# An antibody at a serine loop of a DUF2634 protein

A small, polar serine sits in a loop just past an acidic stretch of helix, and the heavy and light chains of our starting antibody meet over it. The target is a bacterial DUF2634 domain-containing protein, possibly just one domain of it. Every structure and binding effect here is computed, not measured.

Target: MTSINTFDLQLTPGELGQQQDLNRVDGRKNLAQAIVNRFYTRRGELTKLGHPSYGSRLYLLMGEPNNIRTRKLAELYIRECLEQESRIAEIKEIRFEPPSRDLDKRNVLLTTIILQPVGESTALNIQLAINL

Starting antibody Fv: VH: DVQLQESGPSLVKPSQTLSLTCSVTGDTRTILGWSWIRKFPGNRLEYMGYVLTTGVSDYNPSLKSRISITRDTSKNQYYLDLNSVTTEDTATYYCANRLLDYWGQGTLVTVSA VL: DIVLTQSPATLSVTPGNSVSLSCRASQSIDSYLHWYQQKSHESPRLLIKAASVRVSGIPSRFSGSGSGTDFTLSINSVETEDFGMYFCQQGYTDPFTFGGGTKLEIK

Predicted complex (target, then binder):
């Protein structure tokens, strides 16, 4: 099970009517939560419910060192998962922080994902920590 | 942008496999995957499924396990195989990108004895 | 599966008049509803994405509105080239589904 400690949703304030602004904020939060749910679900876990491809392979990285090969695999698994989400128009960036010099934290893969939702001009920024 | 062109037989006999090819040209750098859609007589559209740039495929449950969507990235070609067809599979078949921004011209496939 | 119900099934209009087409979803799809036009012997053409975002090259007389379950495509001052079929499609979750269509025809 991948541990996801944080995610961050960057919202652009609007001066349009409050109901429209609240609906936009809720829609972006709903998408961010759906993406986190995909990462947290092991791919194949929902096969008996008719969703064999739902989820991610991030769980396969448990126990791996935080090195270049692991980060390339993490990027692949993140992209596999995000491409399934119909509300994403473009994956703009997947970035990893270098390993921490703190020995207790060097097996945490700090990840930033920047993507473009369908129909929005403002990118969605998702930050998460993947425990290796 | 992107151009898509369907090719394959226009007539298929019942119980056979319907096989279609989608050939893609143009700038595909932002495309996440490729879809197949069909339009039945009477103007009903059905989304059939997709294959992603990573190779992952998924299908409409209504087609059960009769469908396969695959790719050959070296040829920029994407394939639909639909097994065990009946006359109810008569439709115009379209390929499109994952999010349905770009569509091919469509190809009519008739299933008849 | 998310069911999309389009109404009316047929809409007769004199060119120059304005019309509205309805699409209702069986559950909330936020704003992930898309509108297509399909003329005889042509592929579907995307007009409006995400309920209200007009695709580049689509005339400004087309506009979309709505969120949640109720959506509207509006055509101001219908022109003769606008006649044909109009479909809504939800892009909220797989499998994507389409409405049954509205035929826009000359009165």
């Amino acid at each position: 099970m991948t541990s996801i400690n944080t995610f961050d949703l960057q919202l652009t304030p609007g001066e349009l009517g409050q109901q429209q602004d609240l609906n936009r904020v809720d829609g972006r939060k709903n998408l961010a939560q759906a993406i986190v749910n995909r990462f947290y679900t092991r791919r194949g876990e929902l096969t008996k419910l008719g969703h064999p491809s739902y989820g991610s392979r991030l769980y396969l990285l448990m126990g791996e060192p935080n090195n270049i090969r692991t980060r390339k695999l993490a990027e692949l698994y993140i992209r596999e998962c995000l491409e399934q989400e119909s509300r994403i128009a473009e994956i703009k960036e997947i970035r990893f922080e270098p390993p921490s010099r703190d020995l207790d934290k060097r097996n945490v893969l700090l990840t930033t994902i920047i993507l473009q939702p369908v129909g929005e001009s403002t990118a969605l920024n998702i930050q998460l920590a993947i425990n290796l | 942008d992107v151009q898509l062109q369907e090719s394959g037989p226009s007539l298929v006999k019942p119980s056979q496999t319907l096989s279609l090819t989608c050939s893609v040209t143009g700038d595909t750098r932002t495309i996440l995957g490729w879809s197949w859609i069909r339009k039945f007589p009477g103007n009903r559209l059905e989304y059939m499924g997709y294959v992603l740039t990573t190779g992952v495929s998924d299908y409409n449950p209504s087609l059960k396990s009769r469908i396969s969507i695959t790719r050959d990235t070296s040829k920029n070609q994407y394939y639909l195989d639909l097994n065990s067809v009946t006359t109810e599979d008569t439709a115009t078949y379209y390929c499109a990108n994952r999010l349905l921004d770009y569509w091919g011209q469509g190809t009519l496939v008739t299933v008849s004895a | 599966d998310i069911v999309l119900t389009q109404s009316p099934a047929t809409l007769s209009v004199t060119p120059g008049n304005s019309v509205s087409l309805s699409c209702r979803a069986s559950q909330s799809i936020d704003s992930y509803l898309h509108w297509y036009q399909q003329k005889s012997h042509e592929s579907p053409r995307l007009l409006i994405k995400a309920a209200s975002v007009r695709v580049s090259g689509i005339p400004s007389r087309f506009s979309g509105s709505g969120s949640g379950t109720d959506f509207t495509l509006s055509i101001n001052s219908v022109e003769t080239e606008d006649f044909g079929m109009y479909f809504c499609q939800q892009g909220y979750t797989d499998p994507f589904t389409f409405g049954g269509g509205t035929k826009l025809e000359i009165k």

Numbering runs sequentially along each chain. Antibody residues are labelled heavy or light, and unlabelled ones, such as that serine, S86, belong to the target. Each design builds on the best design so far and is compared with it.

## Around the S86 loop and the helix before it

The first design makes light Y32D in CDR-L1, where the tyrosine lies against R87 and V118. It ranks far worse, and the antibody has no reliable placement on the target. Aspartate might seem a natural partner for arginine, but it probably cannot replace the broad surface of a ring.

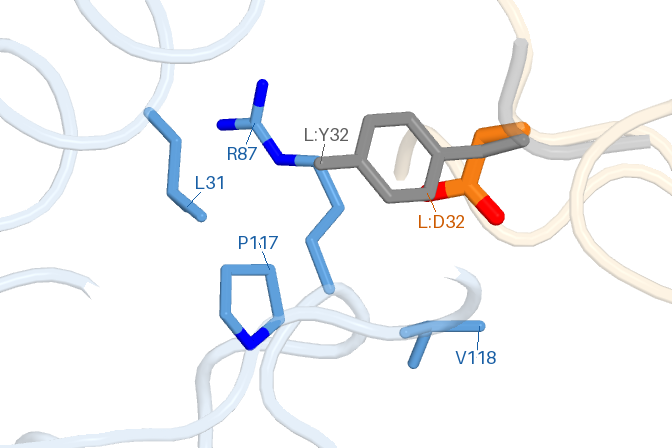
Light Y32D laid onto the earlier pose near L31, R87, P117 and V118, with the old side chain gray, the new one orange and target residues blue. Here and below, any dashes link polar atoms that lie close in one sampled model; some don't hold up in repeat predictions, and the text doesn't count them.

Heavy T54, in CDR-H2, rests on R79 and E80 in the helix and hydrogen bonds to E83. Heavy T54M is predicted to impair binding severely. No dependable pose emerges, perhaps because methionine is too long and lacks the hydroxyl.

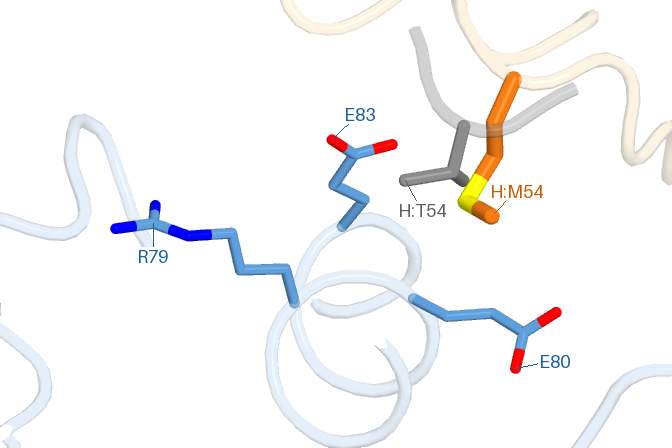
Heavy T54M beside R79, E80 and E83.

Next, heavy T30H and heavy L99Y come together. The CDR-H1 threonine grazes A89 and E90, while the CDR-H3 leucine sits against S86 and A89. The pair ranks much worse, leaving the binding position uncertain. Both mutations add bulk, and either could be responsible.

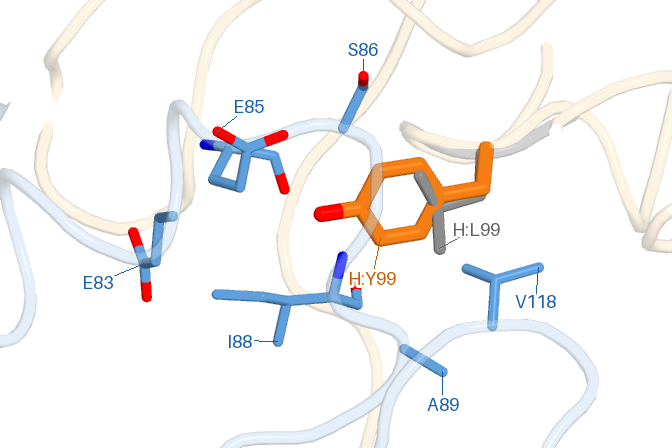
Heavy L99Y laid onto the earlier pose among E83, E85, S86, I88, A89 and V118.

Another design combines heavy Y50N, at a tyrosine that just brushes Q84, with light Y32R, at the ring against R87 and V118. It is expected to be a far weaker binder and yields no trustworthy complex. Two aromatic rings go at once, so their effects cannot be separated.

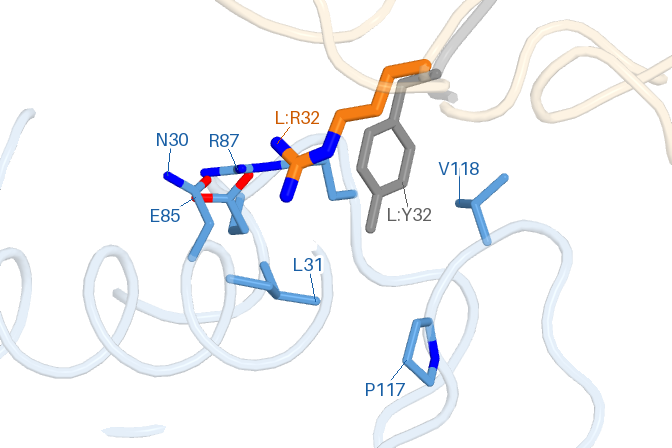
Light Y32R laid onto the earlier pose near N30, L31, E85, R87, P117 and V118.

Light Y32Q tries a neutral side chain against R87 and V118. This also ranks far worse, with no convincing pose. Since glutamine carries no charge, the missing ring is the likelier problem.

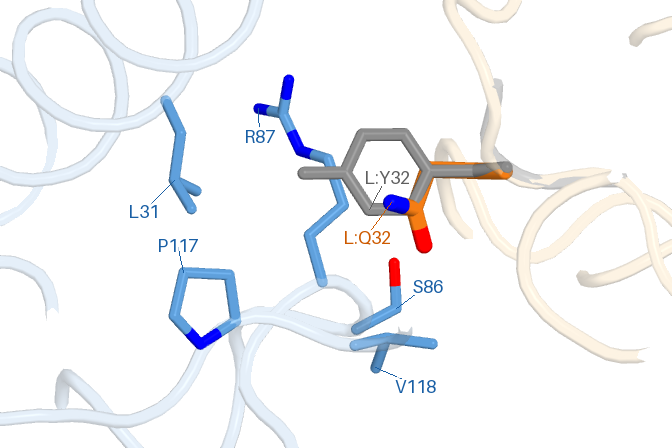
Light Y32Q laid onto the earlier pose near L31, S86, R87, P117 and V118.

In CDR-L3, light T93I replaces a threonine that only skims S86. Predicted binding is sharply impaired, and the pose becomes unreliable. So faint an original contact does not explain a loss this large.

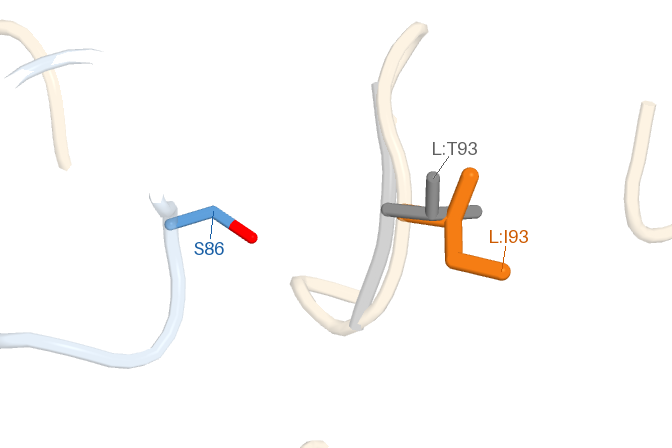
Light T93I next to S86.

## The flanks: CDR-H2, CDR-L1 and CDR-L2

Heavy V56L lengthens a side chain resting on R43, and in the same design light S31R replaces a serine with no consistent target contact. The combination ranks better and becomes the best design so far.

The leucine keeps R43 and also reaches E80 and Q84. The arginine forms a salt bridge with E120, though it lies near the like-charged R24. Elsewhere, heavy D58 meets S53, heavy R98 adds a hydrogen bond to the E83 backbone, and heavy T54 loses its bond to E83. Wider packing or the new charge pair could explain the gain.

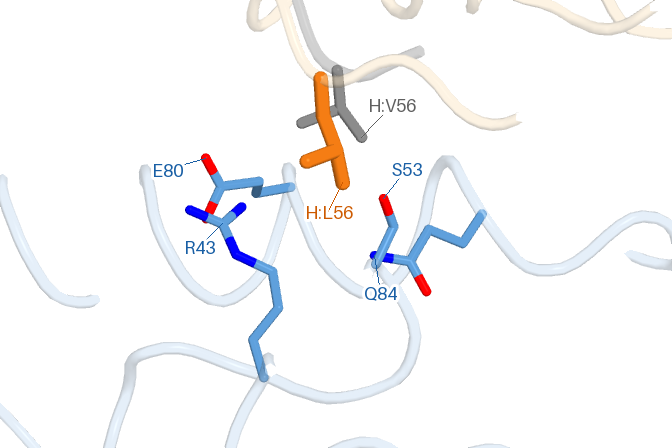
Heavy V56L among R43, S53, E80 and Q84.

Heavy T54 now leans on L76 and E80. With heavy T54R, the antibody is expected to be a weaker binder. The arginine makes a salt bridge with E83, but it also presses against the positive R79. Heavy T53 and heavy R98 lose hydrogen bonds to E83, and heavy D58 leaves S53. As with methionine, a long side chain seems to fit poorly here.

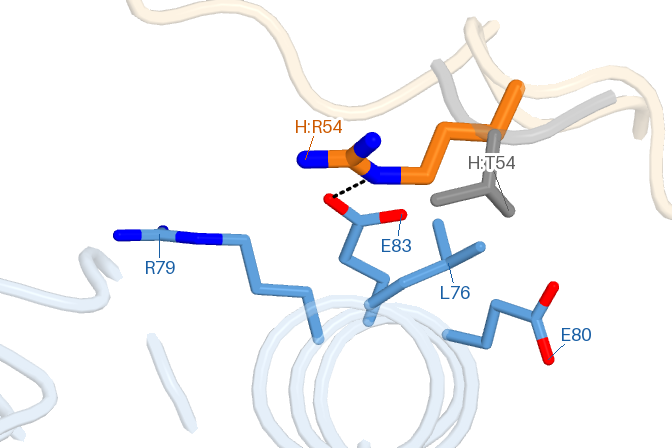
Heavy T54R beside L76, R79, E80 and E83.

Light D30P swaps out an aspartate in marginal contact with G27. The ranking is essentially unchanged, and the mutation is not kept. Proline finds no lasting partner and light Y32 slips off V118, suggesting that neither lost contact contributes much.

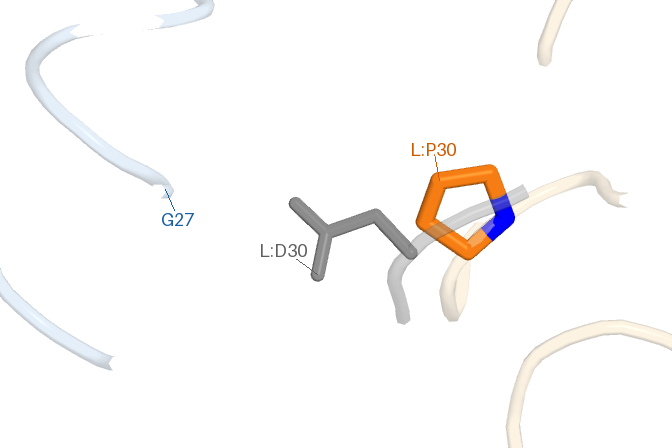
Light D30P near G27.

Heavy S57 at this point only grazes S53. Heavy S57R ranks worse. The arginine makes the same faint contact, so the contacts offer no clear reason.

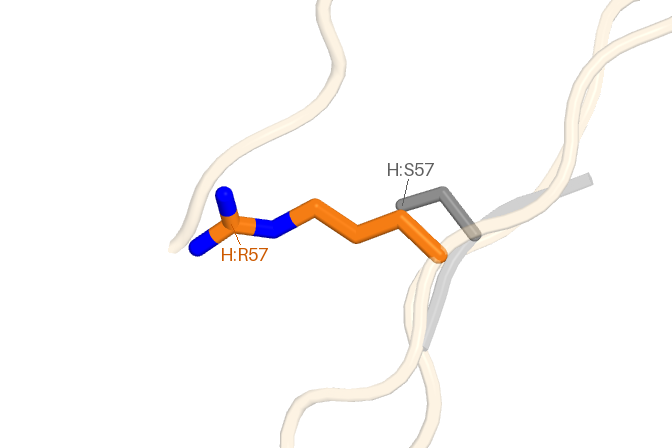
Heavy S57R, with no target residue close enough to draw.

In CDR-L2, light A50T changes an alanine that sits against V118. The mutation is predicted to impair binding heavily, and no credible pose remains. A branched side chain may simply need more room than this spot offers.

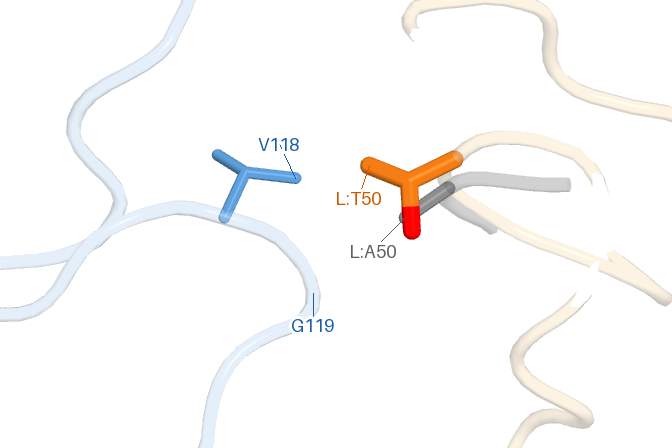
Light A50T facing V118 and G119.

Light Y32R returns, this time alone, again replacing the ring against R87 and V118. The design ranks far worse and cannot be placed with confidence. Repulsion from R87 may contribute, but acidic, neutral and basic replacements all fare badly, which points to the ring itself.

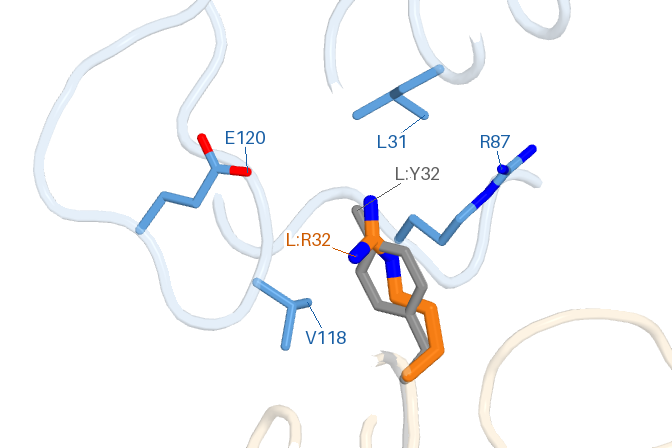
Light Y32R laid onto the earlier pose near L31, R87, V118 and E120.

## The loop from S86 to I88, and nearby N30

Heavy L99E puts an acid where leucine now touches S86. A much weaker binder is expected, with no dependable pose. One plausible cost is burying a negative charge against the loop, where it may find no partner.

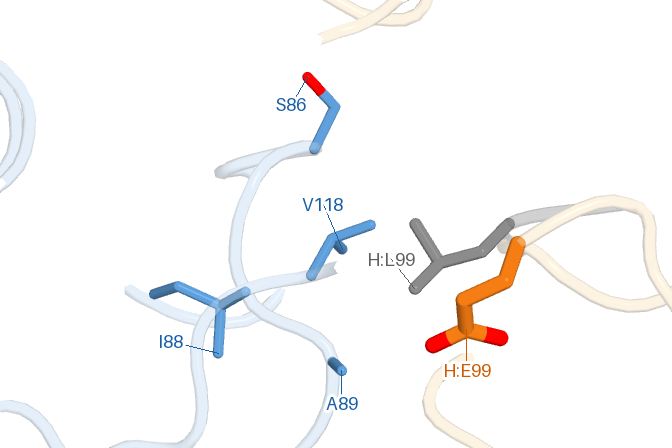
Heavy L99E laid onto the earlier pose near S86, I88, A89 and V118.

Heavy L99N replaces the same leucine on S86 with an amide. It is predicted to improve binding and is carried forward. The asparagine hydrogen bonds to the I88 backbone, and heavy L32 gains contact with I88, although heavy D58 leaves S53. Unlike glutamate, asparagine is short, neutral and able to donate hydrogen bonds, which probably suits this stretch of backbone.

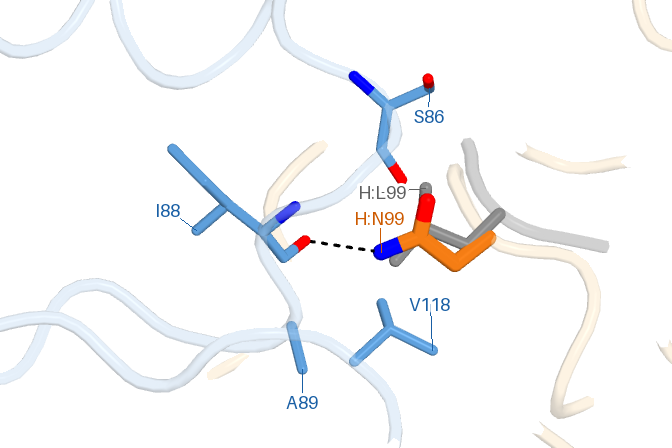
Heavy L99N near S86, I88, A89 and V118.

Light D30E adds one carbon to the aspartate that brushes G27. This design ranks better and takes over as the best design so far. The glutamate hydrogen bonds to N30, while heavy S57 bonds to S53 through backbone and heavy D58 returns to that serine. Extra reach likely gives glutamate a partner that aspartate and proline both miss.

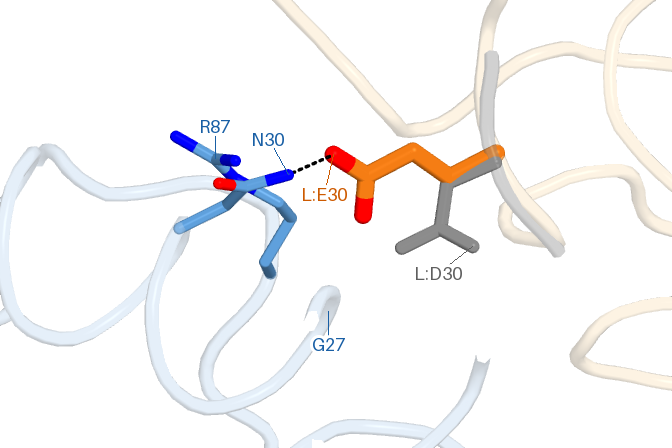
Light D30E near G27, N30 and R87.

Light F96L shrinks a CDR-L3 side chain that lies against S86. The result is expected to be a stronger binder, and the mutation stays. Leucine hardly reaches S86, but heavy R98 now packs against it, and heavy T53 packs against E83. Light Y32 loses V118, and light Y92 loses its backbone hydrogen bond to S86. Removing the ring may let the heavy chain settle closer.

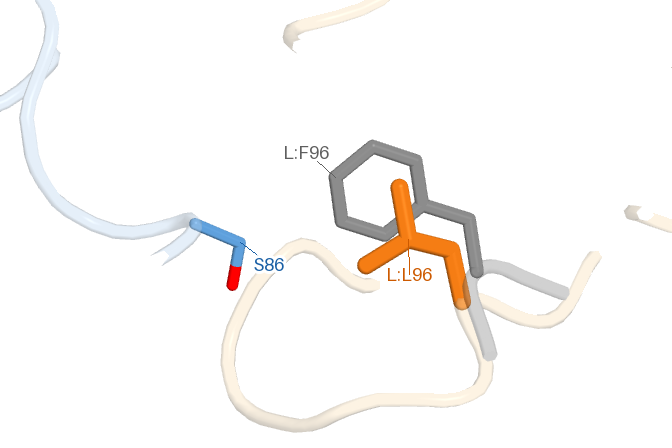
Light F96L next to S86.

## The whole interface

The best design overall carries heavy V56L and L99N with light D30E, S31R and F96L. It ranks far better than the start, and its interface is predicted with confidence.

Final antibody Fv: VH: DVQLQESGPSLVKPSQTLSLTCSVTGDTRTILGWSWIRKFPGNRLEYMGYVLTTGLSDYNPSLKSRISITRDTSKNQYYLDLNSVTTEDTATYYCANRNLDYWGQGTLVTVSA VL: DIVLTQSPATLSVTPGNSVSLSCRASQSIERYLHWYQQKSHESPRLLIKAASVRVSGIPSRFSGSGSGTDFTLSINSVETEDFGMYFCQQGYTDPLTFGGGTKLEIK

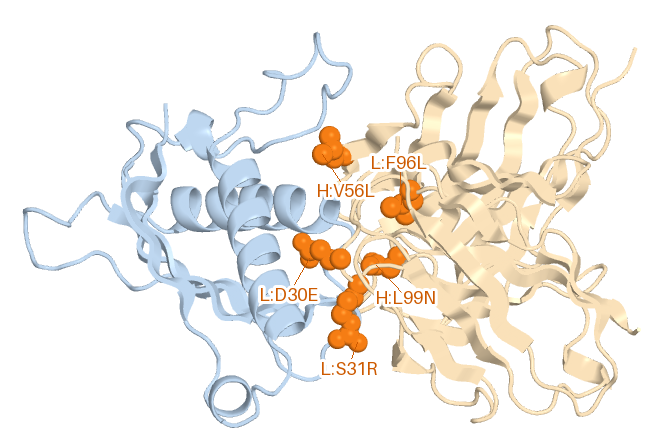
The final complex, with the target pale blue, the antibody pale orange and side chains that differ from the start as orange spheres.

The predictions favor a binder centered on E83 through I88, with plenty of hydrogen bonds to backbone. Heavy R98 bonds to the backbone of E83 and Q84, a short neutral amide at heavy 99 to that of I88, and light G91 to S86. Heavy T53 adds hydrogen bonds to E83, with heavy L32 and heavy L52 packing alongside.

Around that center, the modelled preference is for tyrosine at light 32 against R87, which light Y92 also covers, a small alanine at light 50 against V118, and a compact threonine at heavy 54 on the helix. Glutamate at light 30 reaches N30, and leucine is favored over phenylalanine at light 96. Leucine at heavy 56 spans R43, S53, E80 and Q84, though its benefit is never separated from that of light R31, whose salt bridge is not among the final contacts.

The predictions argue against losing the light 32 ring, lengthening heavy 54, enlarging light 50 or placing an acid at heavy 99. They also disfavor arginine at heavy 57 and isoleucine at light 93, even though those positions can look only loosely involved.